Changing an antibody against a bacterial Smr domain-containing protein

The target is a bacterial Smr domain-containing protein: MDLHTFAPRDLPDVVRDYLEECVTHGFREVRLIHGRGTGTQRRIVRSVLTGNPLVESFADAPPERGGWGATVVRLREGPHTAHKDR

The starting antibody Fv, with heavy (H:) and light (L:) chains each numbered sequentially, is: VH: QVQLVQSGGGVVQPRRSLRLSCAASGFLFITRDMHWVRQAPGKGLEWVAVILHDGSEKYYADSVKGRFTVSRDNSKNTLYLQMNSLRAEDTSVYYCARPLHVHGLLPKEEATLGTWGQGTLVTVSS VL: QPVLTQPPSASGSPGQRVTISCSGSSSNIGSMSVNWYQQLPGTAPKLLIYSNNKRASGVPDRFSGSKSGTSASLAISGLQSEDEAVYYCAAGDSSNVDVAVFGGGTKLTVL

Computed backbone of the complex, before any changes:
Amino acid sequence: MDLHTFAPRDLPDVVRDYLEECVTHGFREVRLIHGRGTGTQRRIVRSVLTGNPLVESFADAPPERGGWGATVVRLREGPHTAHKDR
Amino acid sequence: QVQLVQSGGGVVQPRRSLRLSCAASGFLFITRDMHWVRQAPGKGLEWVAVILHDGSEKYYADSVKGRFTVSRDNSKNTLYLQMNSLRAEDTSVYYCARPLHVHGLLPKEEATLGTWGQGTLVTVSS
Amino acid sequence: QPVLTQPPSASGSPGQRVTISCSGSSSNIGSMSVNWYQQLPGTAPKLLIYSNNKRASGVPDRFSGSKSGTSASLAISGLQSEDEAVYYCAAGDSSNVDVAVFGGGTKLTVL
């Protein structure tokens, strides 16, 4: 998800909302694009990821996928992947 | 609960202007693209416009290009449709609609409209 | 003219099964997810089916959707009087995924 257009004050809510939706859809890995800039967005994003129970781990993206301008997040398997109504 | 509450409709003369509003609540507005869809009396649904979650891109149906402008104020959780140079054929119930998913999650479902406002009637009559 | 083609009307008796067809092209139905909306008289449309065949929250399992090639179908089994509505198929378009296209709607009458 590209985060560069969001204000820093909104980033915690945006990241939390996006991760919840990703888990609902069964994603196990997502990439958050925050840019390099001053590092403000990166710091906020990683602070939110540290405290989020849906997050298994995270790291800077490899250079070909944005380097430290993006964060790769591994998500814990949620109940949604086992959620079959029929 | 997700709500889209519409206002700003009415009766106007041809070539006049009108602005519709759609107030959003119960979800994180800044992550969702927003759409306008209209329905002429006794007719089917016609897609009108979309504005992306951050306001960066706007697209319009050919029938309204150059006359209508979609906008959003993310600080007020409000979507707008500015309708200029109104014509009789613009007479419709106008719906705002929220996509089912956050922007960018499922490209094949970006325009799947999960929640609809109650509709606002616009009548263009001389 | 609507981008997607639907029959203008359909009918069935209570308890019966009705299908509503929707025809499009490779750039819409052929490439994108198909959605169905239900519009009860005097109300806003409501999402009924998304992702070709998934029911929206609260939609009974007697509603089902399918897609083959550039055509889609909505099926309603165990027809009930409350199913009397207009049904719209819709999809995105691969040329611009942010844009929606609609069918002309099918008015379902329960006899």
């Amino acid at each position: 998800m590209d985060l560069h257009t969001f204000a820093p004050r909104d980033l915690p809510d945006v990241v939390r909302d996006y991760l919840e939706e990703c888990v609902t859809h069964g994603f196990r890995e997502v990439r958050l694009i925050h840019g390099r800039g001053t590092g403000t967005q990166r710091r906020i994003v990683r602070s939110v990821l540290t405290g989020n129970p849906l997050v298994e781990s995270f790291a800077d993206a490899p250079p070909e996928r944005g380097g430290w301008g993006a964060t790769v997040v591994r998500l814990r398997e949620g109940p949604h992947t086992a959620h079959k109504d029929r | 609960q997700v709500q889209l509450v519409q206002s700003g409709g009415g009766v106007v003369q041809p070539r006049r202007s009108l602005r519709l509003s759609c107030a959003a609540s119960g979800f994180l507005f800044i992550t969702r693209d927003m759409h306008w869809v209209r329905q002429a009396p006794g007719k089917g649904l016609e897609w009108v416009a979309v504005i992306l979650h951050d306001g960066s891109e706007k697209y319009y149906a050919d029938s309204v290009k150059g006359r209508f402008t979609v906008s959003r104020d993310n600080s007020k959780n409000t979507l707008y449709l500015q309708m200029n140079s109104l014509r009789a054929e613009d007479t419709s119930v106008y719906y705002c609609a929220r996509p089912l998913h956050v922007h960018g999650l499922l490209p094949k479902e970006e325009a799947t409209l999960g929640t609809w406002g109650q509709g606002t009637l616009v009548t263009v009559s001389s | 003219q609507p981008v997607l083609t639907q029959p203008p009307s359909a009918s069935g008796s209570p308890g019966q099964r009705v299908t509503i067809s929707c025809s499009g092209s490779s750039s819409n139905i052929g490439s994108m997810s198909v959605n169905w909306y239900q519009q009860l008289p005097g109300t806003a449309p409501k999402l009924l089916i998304y992702s070709n065949n998934k029911r929206a929250s609260g939609v009974p399992d007697r509603f089902s959707g399918s897609k083959s090639g550039t055509s889609a179908s909505l099926a309603i089994s165990g027809l009930q009087s409350e199913d009397e509505a207009v049904y719209y198929c819709a999809a995105g378009d691969s040329s611009n995924v942010d844009v929606a296209v609609f069918g002309g709607g099918t008015k379902l009458t329960v006899l």

All structures and binding effects described here are computed predictions, not measurements.

Design 1. Following H:H53D/H:L105F, the target is predicted to be bound far worse than by the parent, the best design so far and here the starting antibody. In the parent, H:His53 in CDR-H2 rests on target Phe6, while H:Leu105 in CDR-H3 nestles among target Tyr18, Glu21, Cys22, His25 and Phe27. The variant cannot be placed reliably. A charge beside an aromatic ring, or extra bulk in an occupied patch, could be responsible. Neither change is kept.

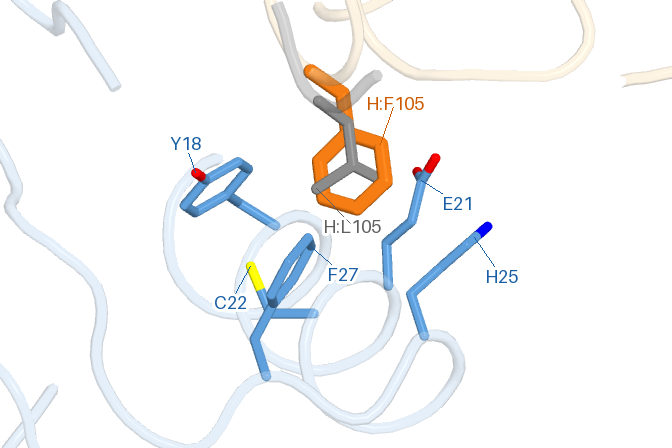
H:L105F, with the old side chain gray, the new one orange, and target Tyr18, Glu21, Cys22, His25 and Phe27 blue. Only one of the repeated predictions is pictured each time, with dashes for its possible hydrogen bonds; only those that persist from model to model count as bonds in the text.

Design 2. The pair H:V102I/H:L105P seems to hurt predicted binding. The parent's H:Val102, in CDR-H3, lies against target Tyr18 and Glu21 and hydrogen-bonds to Glu21 through its backbone. Isoleucine adds bulk there, while proline at H:105 restricts the backbone and gives up leucine's reach. Either might disturb the loop, but the new contacts are uncertain. The parent stays.

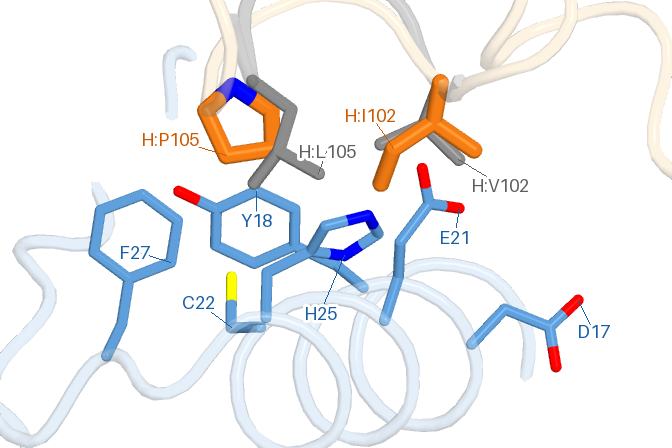
H:V102I/H:L105P beside target Asp17, Tyr18, Glu21, Cys22, His25 and Phe27.

Design 3. L:R55G appears to have essentially no effect on modelled binding. L:Arg55, in CDR-L2, sits near target Arg86, another positive charge. Glycine removes that pairing and makes no lasting contact of its own, which suggests that any repulsion costs little. The change is not carried forward.

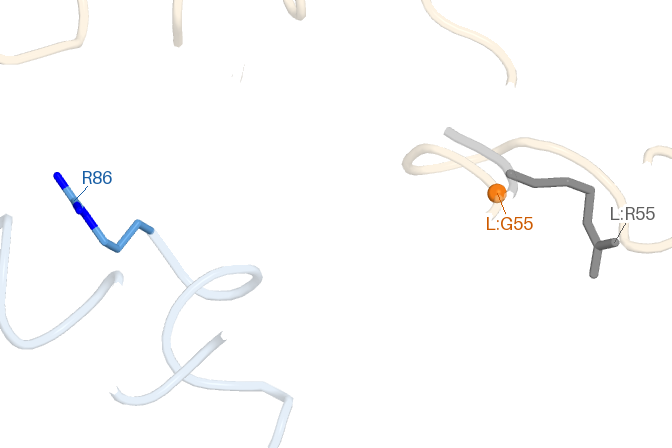
L:R55G shown with target Arg86.

Design 4. According to the structural model, H:L28F/H:L106G greatly decreases binding. In the parent, H:Leu28 in CDR-H1 lies along a target helix at Asp13, Val14 and Asp17, and H:Leu106 in CDR-H3 leans on target His25. Phenylalanine may fit the helix poorly, and glycine removes a packing side chain. With no dependable structure for the variant, these remain guesses. Both changes are dropped.

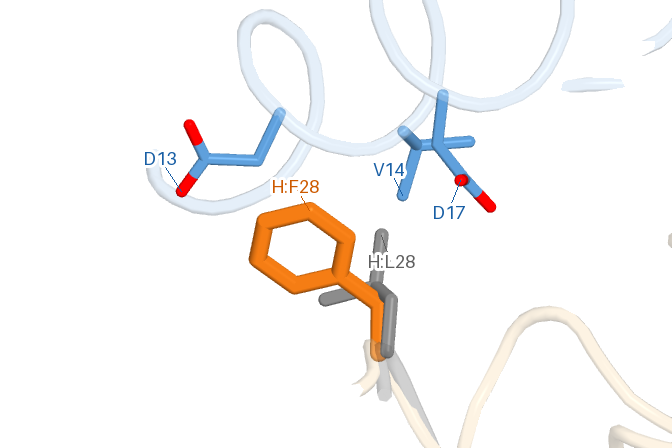
H:L28F next to target Asp13, Val14 and Asp17.

Design 5. As I read the prediction, H:V102R/H:L106D is a large loss for binding. The changes put charges where nonpolar CDR-H3 side chains meet target Tyr18, Glu21 and His25. Arginine might seem a natural partner for Glu21, but burying a charge means stripping away its water, which pays only with good geometry. No trustworthy arrangement emerges to show such a pairing, and the parent stands.

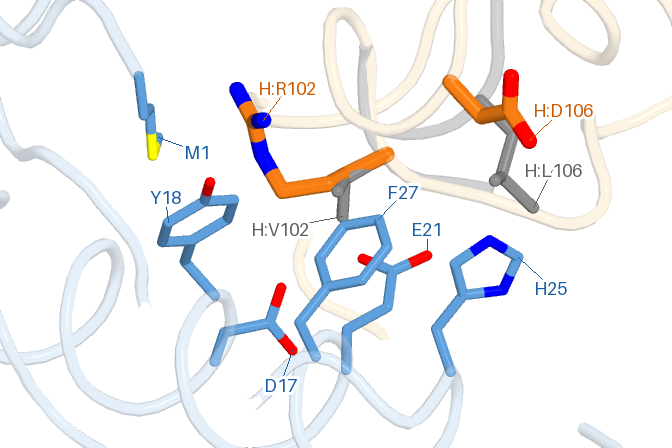
H:V102R/H:L106D with target Met1, Asp17, Tyr18, Glu21, His25 and Phe27.

Design 6. For H:L28F/L:R55K, predicted affinity is compromised. Lysine preserves the positive charge at a position that tolerates even glycine. Suspicion therefore falls on the rigid ring replacing H:Leu28 against target Asp13, Val14 and Asp17, although that change is not tested alone and the variant's placement is unsure. The pair is set aside.

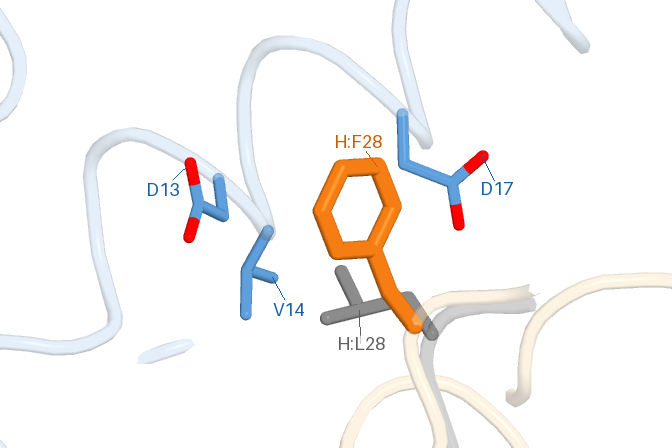
H:L28F and target residues Asp13, Val14 and Asp17.

Design 7. Following H:L28I/H:T31I, the target is expected to be bound worse than by the parent. Both original CDR-H1 residues touch target Val14, so isoleucine looks chemically reasonable. However, it moves the branch closer to the backbone at H:28, and adds bulk while removing a hydroxyl at H:31. Shape may matter more than hydrophobicity here, though the modelled complex is too uncertain to tell. The parent is retained.

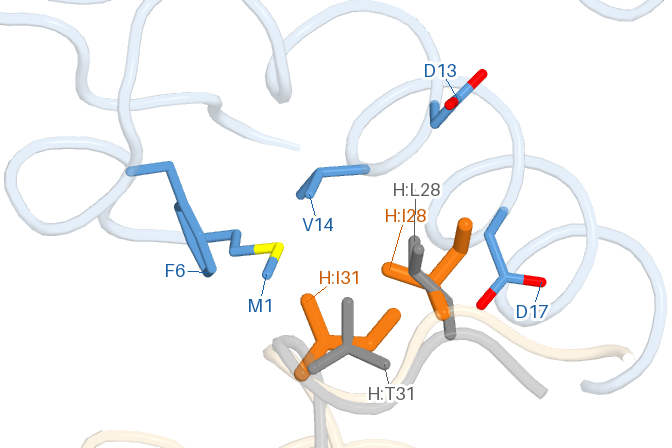
H:L28I/H:T31I near target Met1, Phe6, Asp13, Val14 and Asp17.

Design 8. The single change H:D54Y seems to help predicted binding. H:Asp54, in CDR-H2, contacts only target Thr5. Tyrosine spreads across target Thr5, Phe6, Ala7 and Asp10, hydrogen-bonding to the Ala7 backbone and to Asp10. Its ring and hydroxyl probably suit this mixed surface, and removing a negative charge near Asp10 may also help. The gain comes despite H:Leu28 losing target Val14 and H:Leu106 easing off target His25. This design becomes the parent.

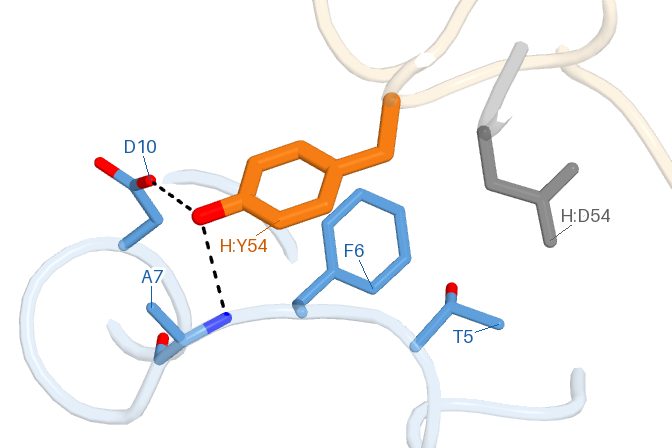
H:D54Y beside target Thr5, Phe6, Ala7 and Asp10.

Design 9. H:L28I/H:L100E appears to impair computed binding. Isoleucine at H:28 meets target Asp13 and Asp17, just as leucine does. H:Leu100, in CDR-H3, has no persistent target contact, whereas glutamate there grazes target Glu21. Repulsion between the acids is plausible, but H:L28I also features in design 7 and may share the blame. Neither change is adopted.

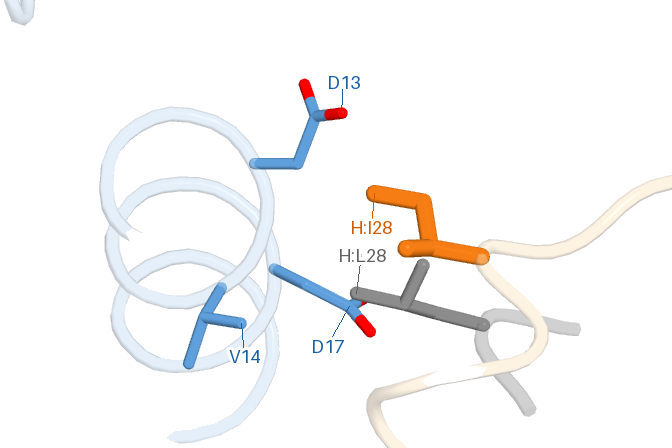
H:L28I with target Asp13, Val14 and Asp17.

Design 10. According to the model, H:I30P/H:L100F sharply decreases binding. The parent's H:Ile30, in CDR-H1, sits against target Asp10 and Val14. Proline could shrink that contact and bend the loop, while phenylalanine enlarges a residue that does not steadily engage the target. The variant's position is unresolved, so neither explanation can be checked. The parent remains.

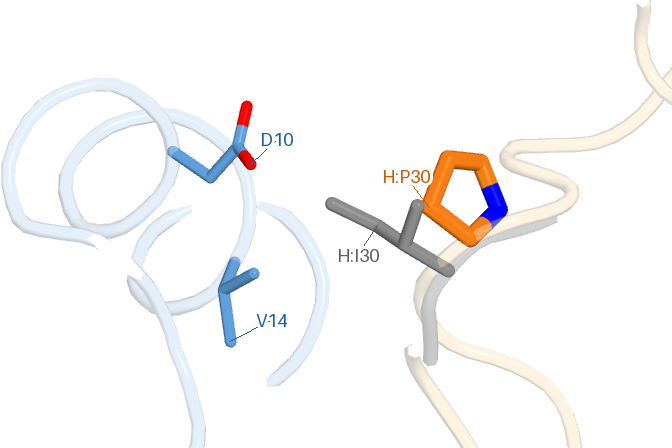
H:I30P, with the variant laid onto the earlier design's pose beside target Asp10 and Val14.

Design 11. The way I see it, H:L28H/H:L106F is a large predicted loss for binding. Histidine keeps leucine's packing against target Asp13 and Asp17 and adds hydrogen bonds to them. H:Phe106 settles on target Phe27, where leucine only brushes His25 and Phe27. Elsewhere, H:His101 switches its hydrogen bond from target His25 to Glu21 and H:Val102 gains target Asp17, while H:Ile30 loses target Val14 and H:Tyr54 loses target Thr5. These mixed shifts do not explain so large a drop. The design is discarded.

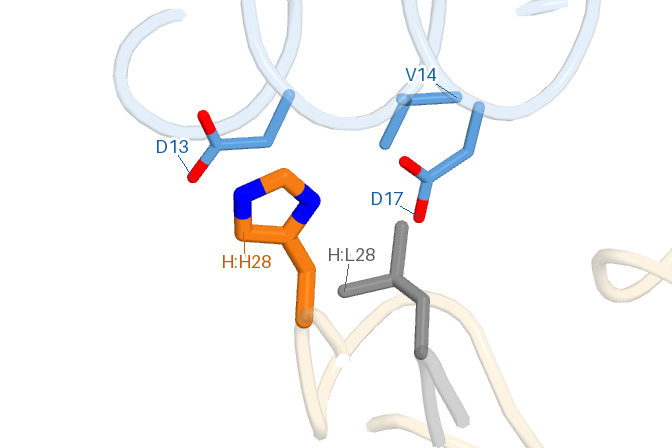
H:L28H alongside target Asp13, Val14 and Asp17.

Design 12. With H:I30T/H:L106A, expected affinity is severely compromised. Threonine offers target Asp10 and Val14 less nonpolar surface than H:Ile30 does, and alanine shortens a side chain that only just reaches target His25 and Phe27. Lost packing is a reasonable inference, although no reliable structure supports it. The parent is unchanged.

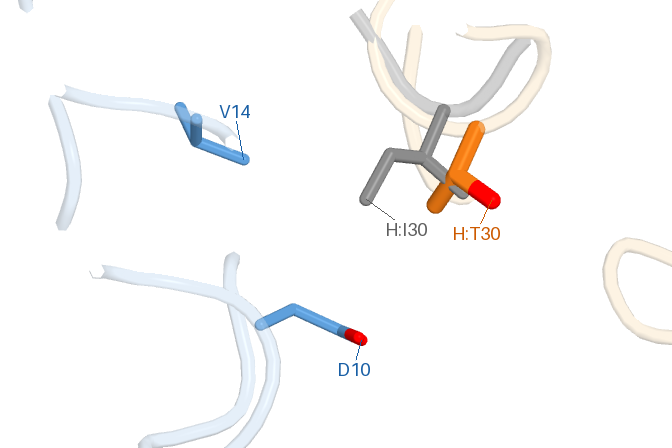
H:I30T, with the variant overlaid on the earlier design's pose near target Asp10 and Val14.

Design 13. Following H:L28H/H:L105G, the target is predicted to be bound better than by the parent. H:His28 still rests on target Asp13 and now hydrogen-bonds to Asp17, which leucine's side chain cannot do. H:Gly105 gives up packing against target Tyr18, His25 and Phe27 and merely skims Met1 and Tyr18. The antibody shifts: H:Leu106 takes over the vacated patch, H:Val102 reaches target Met1, and H:His53 hydrogen-bonds to the target's Thr5 backbone. Meanwhile H:Ile30 leaves target Val14, H:Tyr54 leaves target Thr5, and H:His101 loses its hydrogen bond to target His25. Glycine may allow this reseating, but neither change can be credited alone. Both enter the new parent.

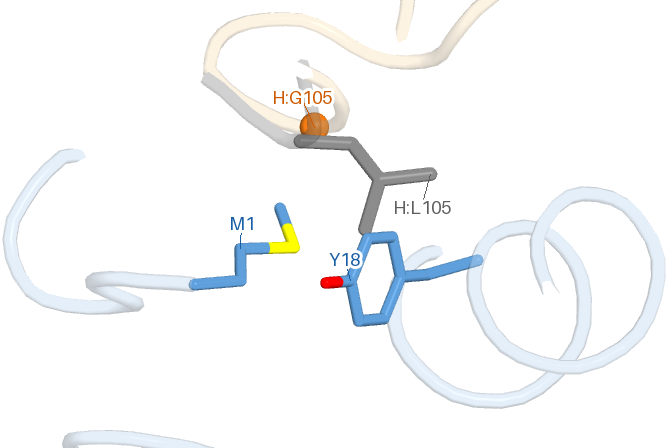
H:L105G, with the old binder laid onto the new pose beside target Met1 and Tyr18.

Design 14. The combination H:R32K/H:L106F seems to help modelled binding. Lysine at H:32, in CDR-H1, preserves arginine's salt bridge to target Glu21. H:Phe106 retains leucine's contacts with target Tyr18, His25 and Phe27 and extends to Glu21 and Cys22. Compare design 11, where H:Leu105 is still present and the same ring reaches only Phe27. The patch may have room for just one large side chain, though lysine's contribution cannot be separated out. This design becomes the parent.

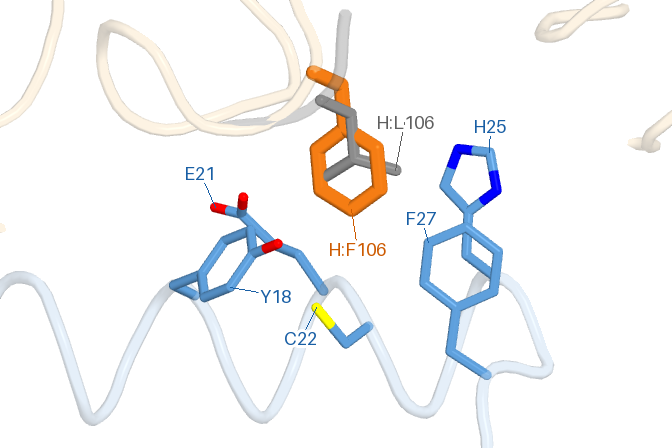
H:L106F with target Tyr18, Glu21, Cys22, His25 and Phe27.

Design 15. H:E109D/L:V97P appears to leave predicted binding about the same. H:Glu109, in CDR-H3, hydrogen-bonds to target His25, which the shorter aspartate hardly reaches. H:His101 picks up packing and a hydrogen bond with His25, perhaps compensating. Neither valine nor proline at L:97, in CDR-L3, holds a target contact. The parent is kept.

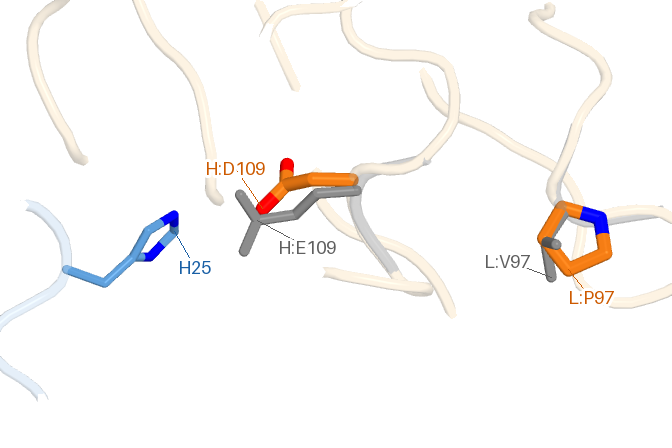
H:E109D/L:V97P shown with target His25.

Design 16. According to the structural model, L:A56P/L:V97P leaves binding essentially unaffected. These positions, in CDR-L2 and CDR-L3, make no stable contact with the target before or after, which probably explains why proline is tolerated. H:His101 stops packing against target Glu21 at no evident cost. The changes are not taken up.

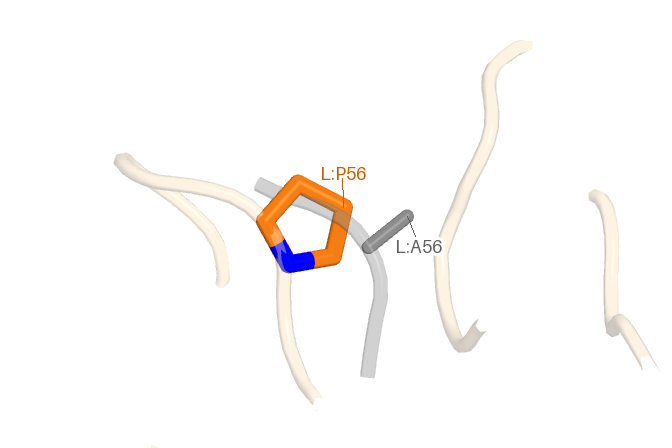
L:A56P, with no target residue close enough to be drawn.

The best overall is design 14, which carries H:L28H/H:R32K/H:D54Y/H:L105G/H:L106F. Its interface is confidently modelled, and it is predicted to bind far better than the starting antibody.

Its sequence is: VH: QVQLVQSGGGVVQPRRSLRLSCAASGFHFITKDMHWVRQAPGKGLEWVAVILHYGSEKYYADSVKGRFTVSRDNSKNTLYLQMNSLRAEDTSVYYCARPLHVHGGFPKEEATLGTWGQGTLVTVSS VL: QPVLTQPPSASGSPGQRVTISCSGSSSNIGSMSVNWYQQLPGTAPKLLIYSNNKRASGVPDRFSGSKSGTSASLAISGLQSEDEAVYYCAAGDSSNVDVAVFGGGTKLTVL

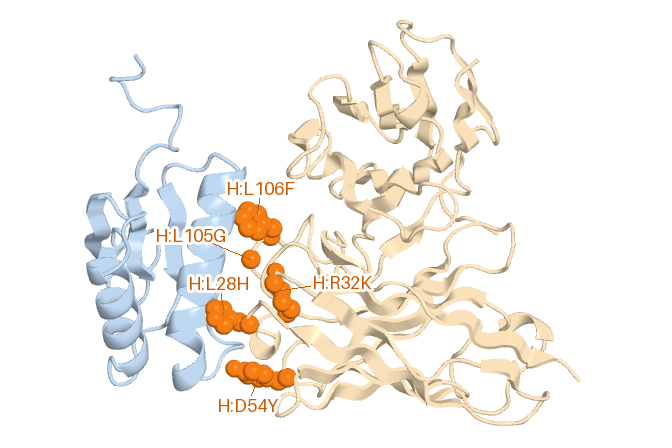
The whole final complex, with the target pale blue, the binder pale orange and side chains that differ from the start as orange spheres.

Against this target, the predictions favor an interface carried mainly by the heavy chain. The target stretch from Thr5 to Asp10 suits rings that can also hydrogen-bond: histidine at H:53 and tyrosine at H:54, the only gain traced to a single change. Along the adjoining helix, the favored design sets H:Ile30 against target Asp10, the small H:Thr31 against target Val14, and the polar H:His28 against target Asp13 and Asp17.

Target Glu21 is best met by a positive side chain at H:32, with hydrogen bonds from H:His101 and the backbone of the compact, nonpolar H:Val102. The target patch around Tyr18, Cys22, His25 and Phe27 appears to want one large hydrophobic residue with room to settle, here H:Phe106 beside H:Gly105. H:Glu109, L:Lys54 and the framework residue L:Tyr50 complete the contacts around target His25.

The predictions disfavor designs with phenylalanine or isoleucine at H:28, proline or threonine at H:30, phenylalanine or proline at H:105, or new charges at H:53, H:100, H:102 or H:106, though all of this evidence comes from paired changes. Changes at L:55, L:56 and L:97 offer no predicted gain. Above all, judge a side chain with its neighbours: H:His28 and H:Phe106 fare badly alongside H:Leu105 and H:Arg32, yet both belong to the most favored design.